Biochemist: The target is an HTH HARE-type domain-containing protein from Paenibacillus. Its surface mixes charged side chains with hydrophobic ones, so how does a nanobody cover the greasy parts without burying an unpaired charge? Both chains are numbered sequentially, without antibody numbering.

The target sequence is MTKVTQTQAVIEAMKQKGGYATLKELYVDVRQVEGVEWKTKTPDATIRRIVQNQKYFFKIRAGLWGLNEMKDSLPLEVIENNESNK

The starting nanobody is QVQLVESGGGLVQAGGSLRLSCAASGADIRDFYMTWFRQAPGKEREFVAAVGSSGGSATYLPSVKGRFTISRDNAKNTVYLQMSSLKPEDTAVYYCGGREFDRRTGTGSDFYWGQGTQVTVSS

Predicted complex (target, then binder):
């Protein structure tokens, strides 16, 4: 099994969600990616730091992130600045 | 349970055309973000095309833009990928994927995947 970096695991998990995901989804799905090692029982903080890497990820809104490589493919309804429950 | 089933793959000569179909069952895809991805042996899964729920809004991998067209037929609950001017580089297993969009949360259901259909383009 080829070794997979933690960053690549987050990228793969987001691809399997269609290019965007909530942090809560990532906390679960990233651990399903084979070939990556997580030394902590709570990778959540590591995942939050990884998505800050603007080379690969962009913030859609609080708790919701997307892949830069797929930014133009995401639904406009997801990436537009939608109002809250106002 | 939502199921996506791809069909229409096969062997085709370079320069040829194929139309892939993705038939959905277990949900109405009118409100789904629908995608095509592909994966060649030894390569990472690669985005190919996507179409939003309202139709008319499609995006493409730059290397296939102008050659591939994604479309949907909501009455048939089916998404298509029309491929033309095919190149050996397009050889891959093509996967249909989809996710219901929830406007209030900005996310949707789980993302559903088909089992894939093989496209082989010979030179």
């Amino acid at each position: 099994m080829t070794k997979v970096t933690q960053t690549q695991a987050v990228i793969e998990a987001m691809k399997q969600k269609g290019g965007y995901a909530t942090l809560k989804e990532l906390y679960v799905d990233v651990r399903q990616v084979e070939g990556v090692e997580w030394k902590t029982k709570t990778p959540d903080a590591t995942i939050r730091r990884i998505v800050q890497n603007q080379k690969y990820f962009f913030k859609i809104r609080a708790g919701l992130w997307g892949l830069n490589e797929m930014k133009d493919s995401l639904p406009l309804e997801v990436i537009e600045n939608n109002e809250s429950n106002k | 349970q939502v199921q996506l089933v791809e069909s229409g793959g096969g062997l085709v000569q370079a320069g040829g055309s194929l139309r892939l179909s993705c038939a959905a069952s277990g949900a109405d895809i009118r409100d789904f973000y629908m995608t095509w991805f592909r994966q060649a042996p030894g390569k990472e899964r690669e985005f190919v095309a996507a179409v939003g729920s309202s139709g008319g809004s499609a995006t493409y991998l730059p290397s296939v833009k102008g050659r591939f067209t994604i479309s949907r037929d909501n009455a048939k609950n089916t998404v298509y990928l029309q491929m033309s001017s095919l190149k050996p580089e397009d050889t891959a297993v093509y996967y249909c994927g989809g996710r219901e969009f929830d406007r209030r949360t900005g996310t949707g259901s789980d993302f559903y995947w088909g089992q894939g259909t093989q496209v082989t383009v010979s030179s």

Structural biologist: Every structure and outcome here is computed, and none has experimental confirmation.

Biochemist: Would the binder bind better or worse after Y33N and G108P?

Structural biologist: Much better, by prediction, so both are carried forward. In CDR1, Y33 lay against target G18, Y20, L74 and P75. N33 keeps Y20 and P75, and hydrogen-bonds to the S73 backbone as the pose shifts. In CDR3, G108 had no steady contact, whereas proline rests on target Y20 and L64. It may add nonpolar surface and stiffen the loop, but this mutant cannot separate the substitutions.

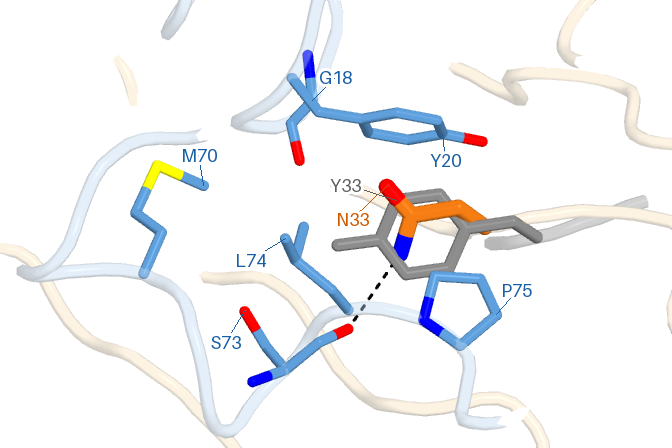
Y33N near target G18, Y20, S73 and P75, with the old side chain gray, the new one orange and target residues blue. These views use one predicted model apiece and draw its polar contacts as dashes; the text counts only contacts that most of the models share.

Biochemist: How would you describe the impact of F101K?

Structural biologist: Strongly negative, most likely. In CDR3, F101 lies against target P75, E77 and V78; with lysine, no reliable pose emerges. Despite the nearby glutamate, this spot seems to need nonpolar bulk.

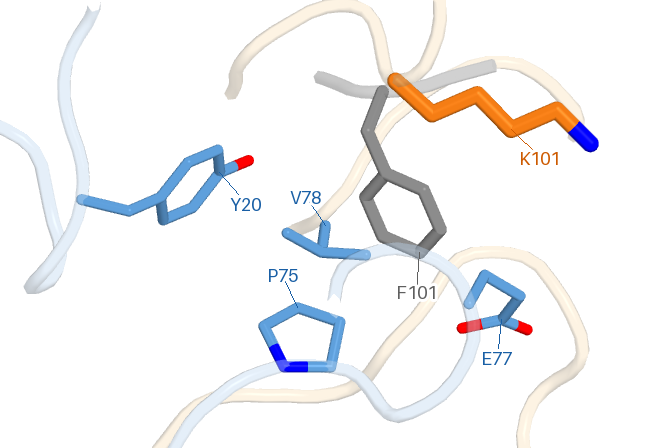
F101K beside target P75, E77 and V78.

Biochemist: Against the running best, do S57Q and F111Y improve binding?

Structural biologist: No, predicted binding declines sharply. In CDR2, S57 touched target D72, but glutamine finds no lasting partner. In CDR3, Y111 keeps phenylalanine's contact with target K17 and adds G18. The pose moves, and binder R45 loses its backbone hydrogen bond to target Q16. Either substitution could be responsible.

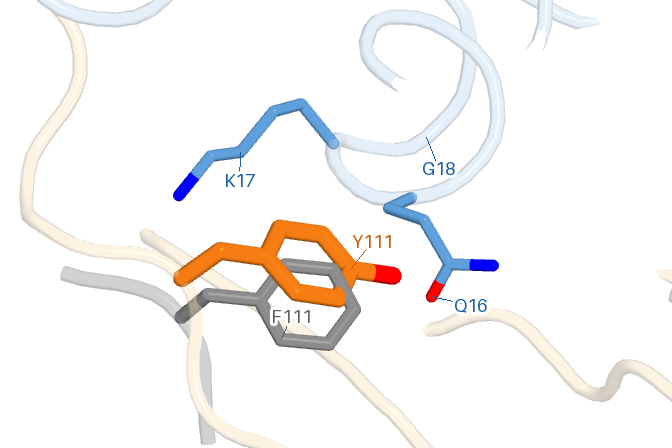
F111Y beside target Q16, K17 and G18.

Biochemist: Suppose someone swaps in G106R. Is that an upgrade?

Structural biologist: Yes, a predicted upgrade, and it joins the running best. This CDR3 position keeps its backbone hydrogen bond to target R61, while arginine adds one to the I60 backbone and touches N81. Binder T107 now bonds to R61 and F101 reaches target L64, suggesting a better seated loop.

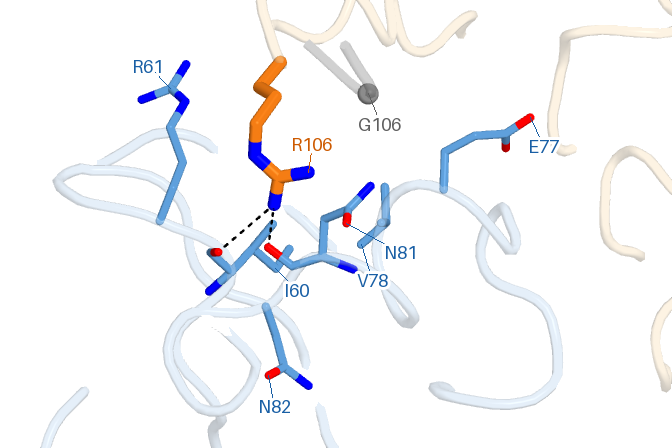
G106R near target I60, R61 and N81.

Biochemist: Predict the consequence of F111Y alone.

Structural biologist: Probably much weaker engagement. Tyrosine again touches target K17 and G18, but hydrogen bonds from binder N33 to the G18 backbone and from R45 to Q16 disappear. The added hydroxyl may nudge this edge out of register.

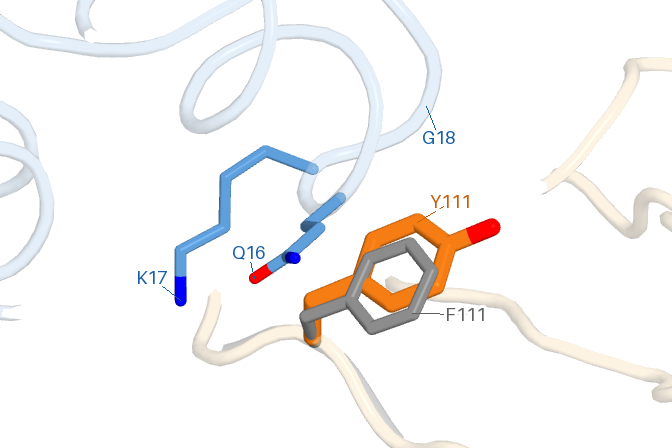
F111Y against target Q16, K17 and G18.

Biochemist: Better or worse after S57P and R103H?

Structural biologist: Far worse, in the prediction. Proline only grazes target D72 and S73, and lacks serine's backbone NH for hydrogen bonding. In CDR3, histidine touches target E77 as arginine did, but is mostly uncharged. Either loss could matter.

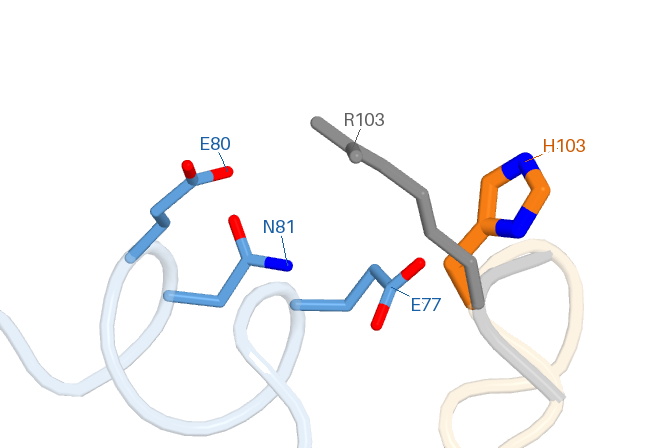
R103H near target E77, E80 and N81.

Biochemist: What impact do R103L and S109G have?

Structural biologist: Very negative, most likely. Leucine still meets target E77, and CDR3 position 109 only brushes E25 either way. Yet the pose shifts, costing binder N33 its bond to G18. Lost charge or a looser loop might explain it.

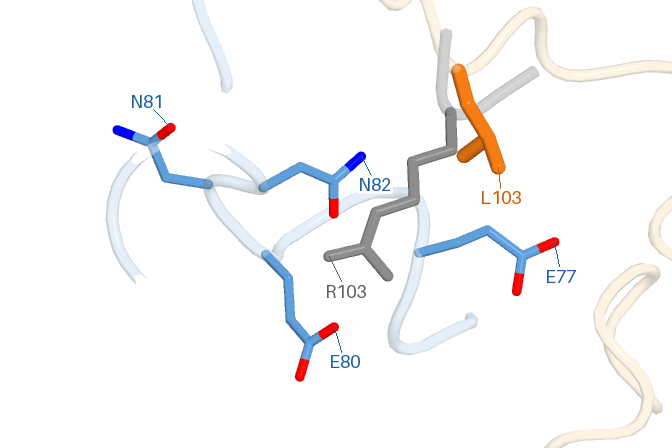
R103L near target E77, E80 and N81.

Biochemist: Do G52E and S53D improve on the running best?

Structural biologist: No, modelled binding falls steeply, with no dependable pose. In CDR2, G52 made a backbone-to-backbone hydrogen bond with target S73, and S53 skimmed P75, L76 and E77. The new carboxylates may crowd that pairing or repel target D72 and E77.

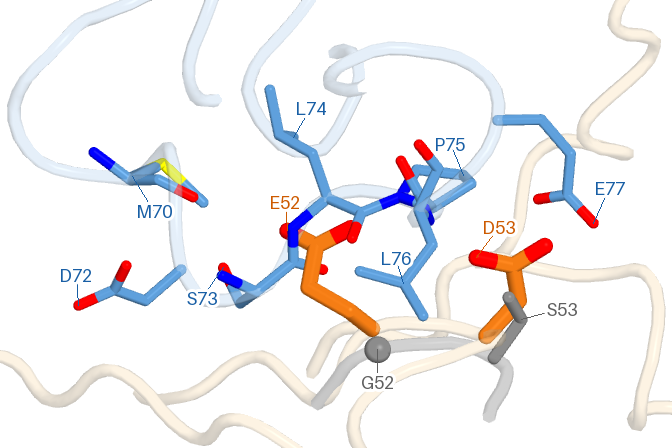
G52E and S53D laid onto the earlier pose, near target D72, S73 and E77.

Biochemist: Would N33K with P108G be an upgrade?

Structural biologist: No, a large predicted downgrade, and the complex cannot be placed with confidence. N33 bonded to the target G18 backbone and touched P75; P108 covered Y20, T22 and L64. Lysine would bring charge to a largely nonpolar spot while glycine removes packing, so both are suspects.

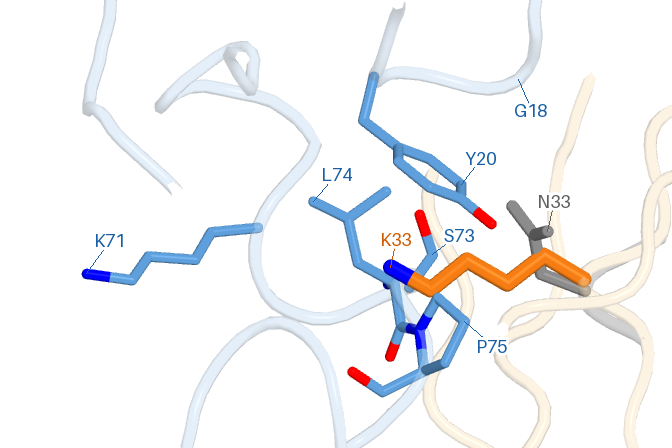
N33K laid onto the earlier pose, near target G18, Y20 and P75.

Biochemist: What follows from R103Y with F111Y?

Structural biologist: Probably far weaker engagement. R103 touched target E77 and F111 touched K17, but the mutant has no trustworthy pose. F111Y fares badly alone, so this says little about Y103.

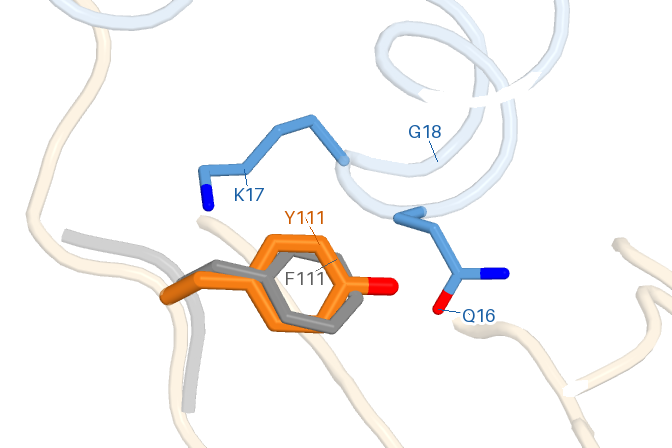
F111Y laid onto the earlier pose, near target Q16, K17 and G18.

Biochemist: Is binding better or worse with D31F and N33L?

Structural biologist: Better, as computed, and both are kept. Leucine gives up asparagine's hydrogen bond but nestles against target G18, Y20 and P75, plausibly a good hydrophobic match. Nearby in CDR1, D31 had no stable contact, and phenylalanine only grazes target E77.

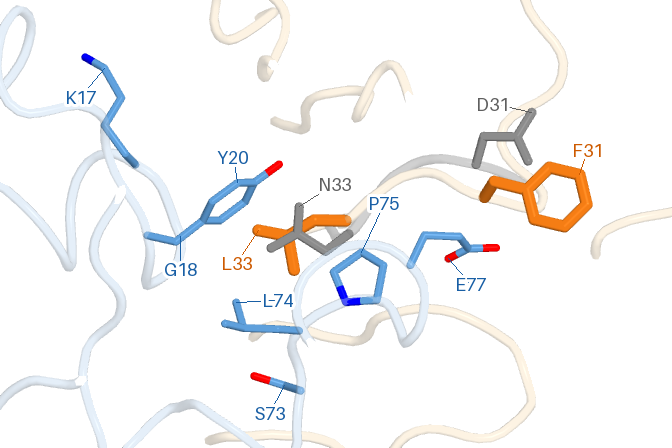
N33L and D31F near target G18, Y20, P75 and E77.

Biochemist: And the impact of P108F?

Structural biologist: Heavily negative, most likely. Phenylalanine keeps proline's contacts with target Y20, T22 and L64 and adds V78, but the pose shifts and binder L33 leaves G18 and Y20. The larger ring seems to gain surface at the expense of the wider fit.

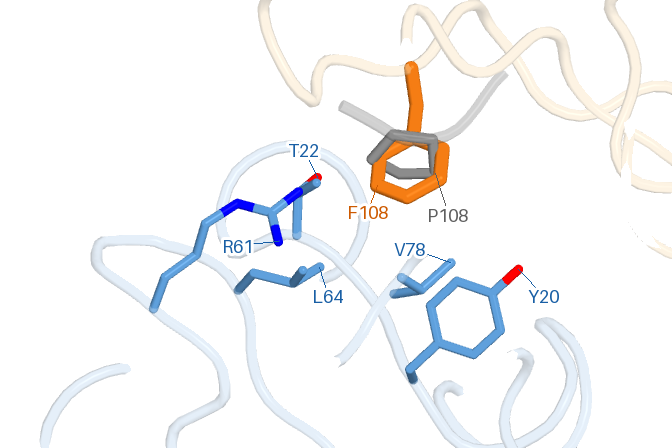
P108F among target Y20, T22, L64 and V78.

Biochemist: Does binding improve with F101Y and R106G?

Structural biologist: No, it is predicted to drop substantially. Y101 keeps target E77 and V78 and hydrogen-bonds to R61, but leaves Y20 and L64. G106 loses the backbone bond to R61, and binder T107 loses its bond too. Since this undoes an earlier gain, tyrosine cannot take all the blame.

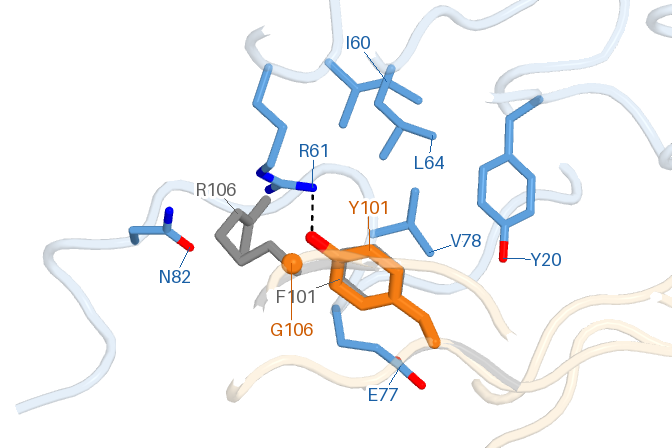
F101Y and R106G near target Y20, R61, L64 and V78.

Biochemist: Suppose F31Q goes in. An upgrade?

Structural biologist: No, more of a wash by prediction, so F31 stays. Phenylalanine just brushed target E77, and glutamine brushes P75 and E77. The ring seems dispensable, pointing to L33, or removal of D31's charge, for the earlier gain.

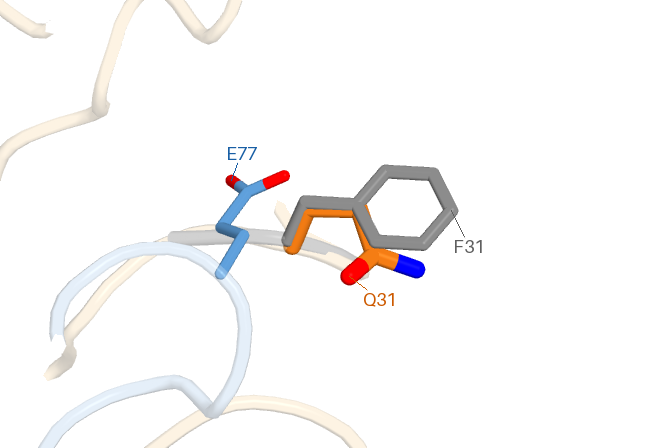
F31Q beside target E77.

Biochemist: Predict the consequence of G56S and F111L.

Structural biologist: Probably weaker engagement. In CDR2, G56 skimmed target D72, while serine settles against S73. Leucine loses phenylalanine's contact with K17 and only grazes Q16, and binder D110 approaches the like-charged target E25. Losing the ring is a plausible cause, though it is not isolated.

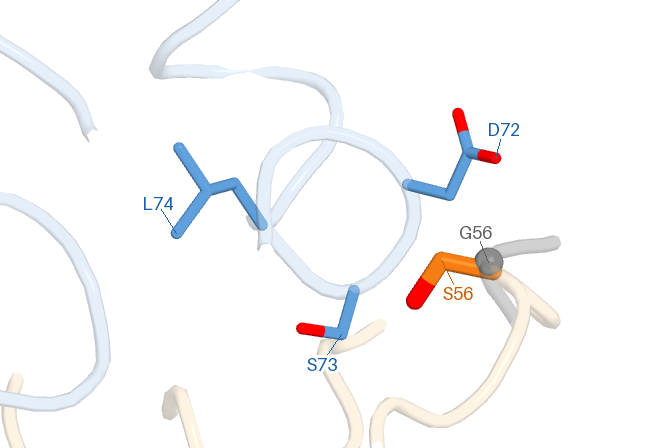
G56S near target D72, S73 and L74.

Biochemist: Better or worse after R106T?

Structural biologist: Worse, apparently, in the model. Threonine hydrogen-bonds to target R61, but the bond from the binder's backbone is gone. Arginine may support the loop's shape better than threonine or glycine, though the contacts do not settle why.

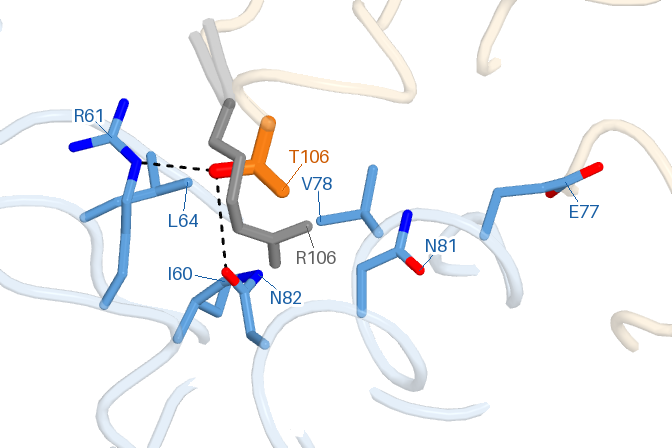
R106T near target I60, R61 and N81.

Biochemist: Which design is best overall, and what does this target want?

Structural biologist: The best carries D31F, Y33L, G106R and G108P, with a confidently modelled interface and far better predicted binding than the start.

Its sequence is QVQLVESGGGLVQAGGSLRLSCAASGADIRFFLMTWFRQAPGKEREFVAAVGSSGGSATYLPSVKGRFTISRDNAKNTVYLQMSSLKPEDTAVYYCGGREFDRRTRTPSDFYWGQGTQVTVSS

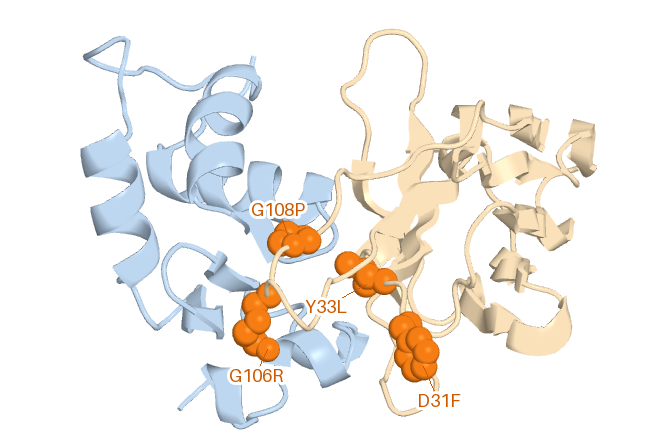
The final complex, target pale blue and binder pale orange, with side chains that differ from the start as orange spheres.

Structural biologist: The predictions favor well-fitted nonpolar side chains around target Y20, L64, P75 and V78: leucine at binder position 33, phenylalanine at 101 and compact proline at 108. They also favor phenylalanine at 111, against target K17, and arginine at 106, where the backbone and neighboring T107 bond to R61. Position 31 accepts phenylalanine or glutamine.

Binder R99 forms a salt bridge with target E25, and framework F37, R45 and F47 meet K15, Q16 and M70, though none of these is varied. Small G52 and S57 pair with the backbone of target S73 and D72, and R103 sits by E77. These look worth keeping, with the caveat that they change only in double mutants.

The clearest things to avoid, by prediction, are lysine at 101, a bulky ring at 108, tyrosine at 111 and, less severely, threonine at 106. Adding the acidic pair at 52 and 53 is also disfavored.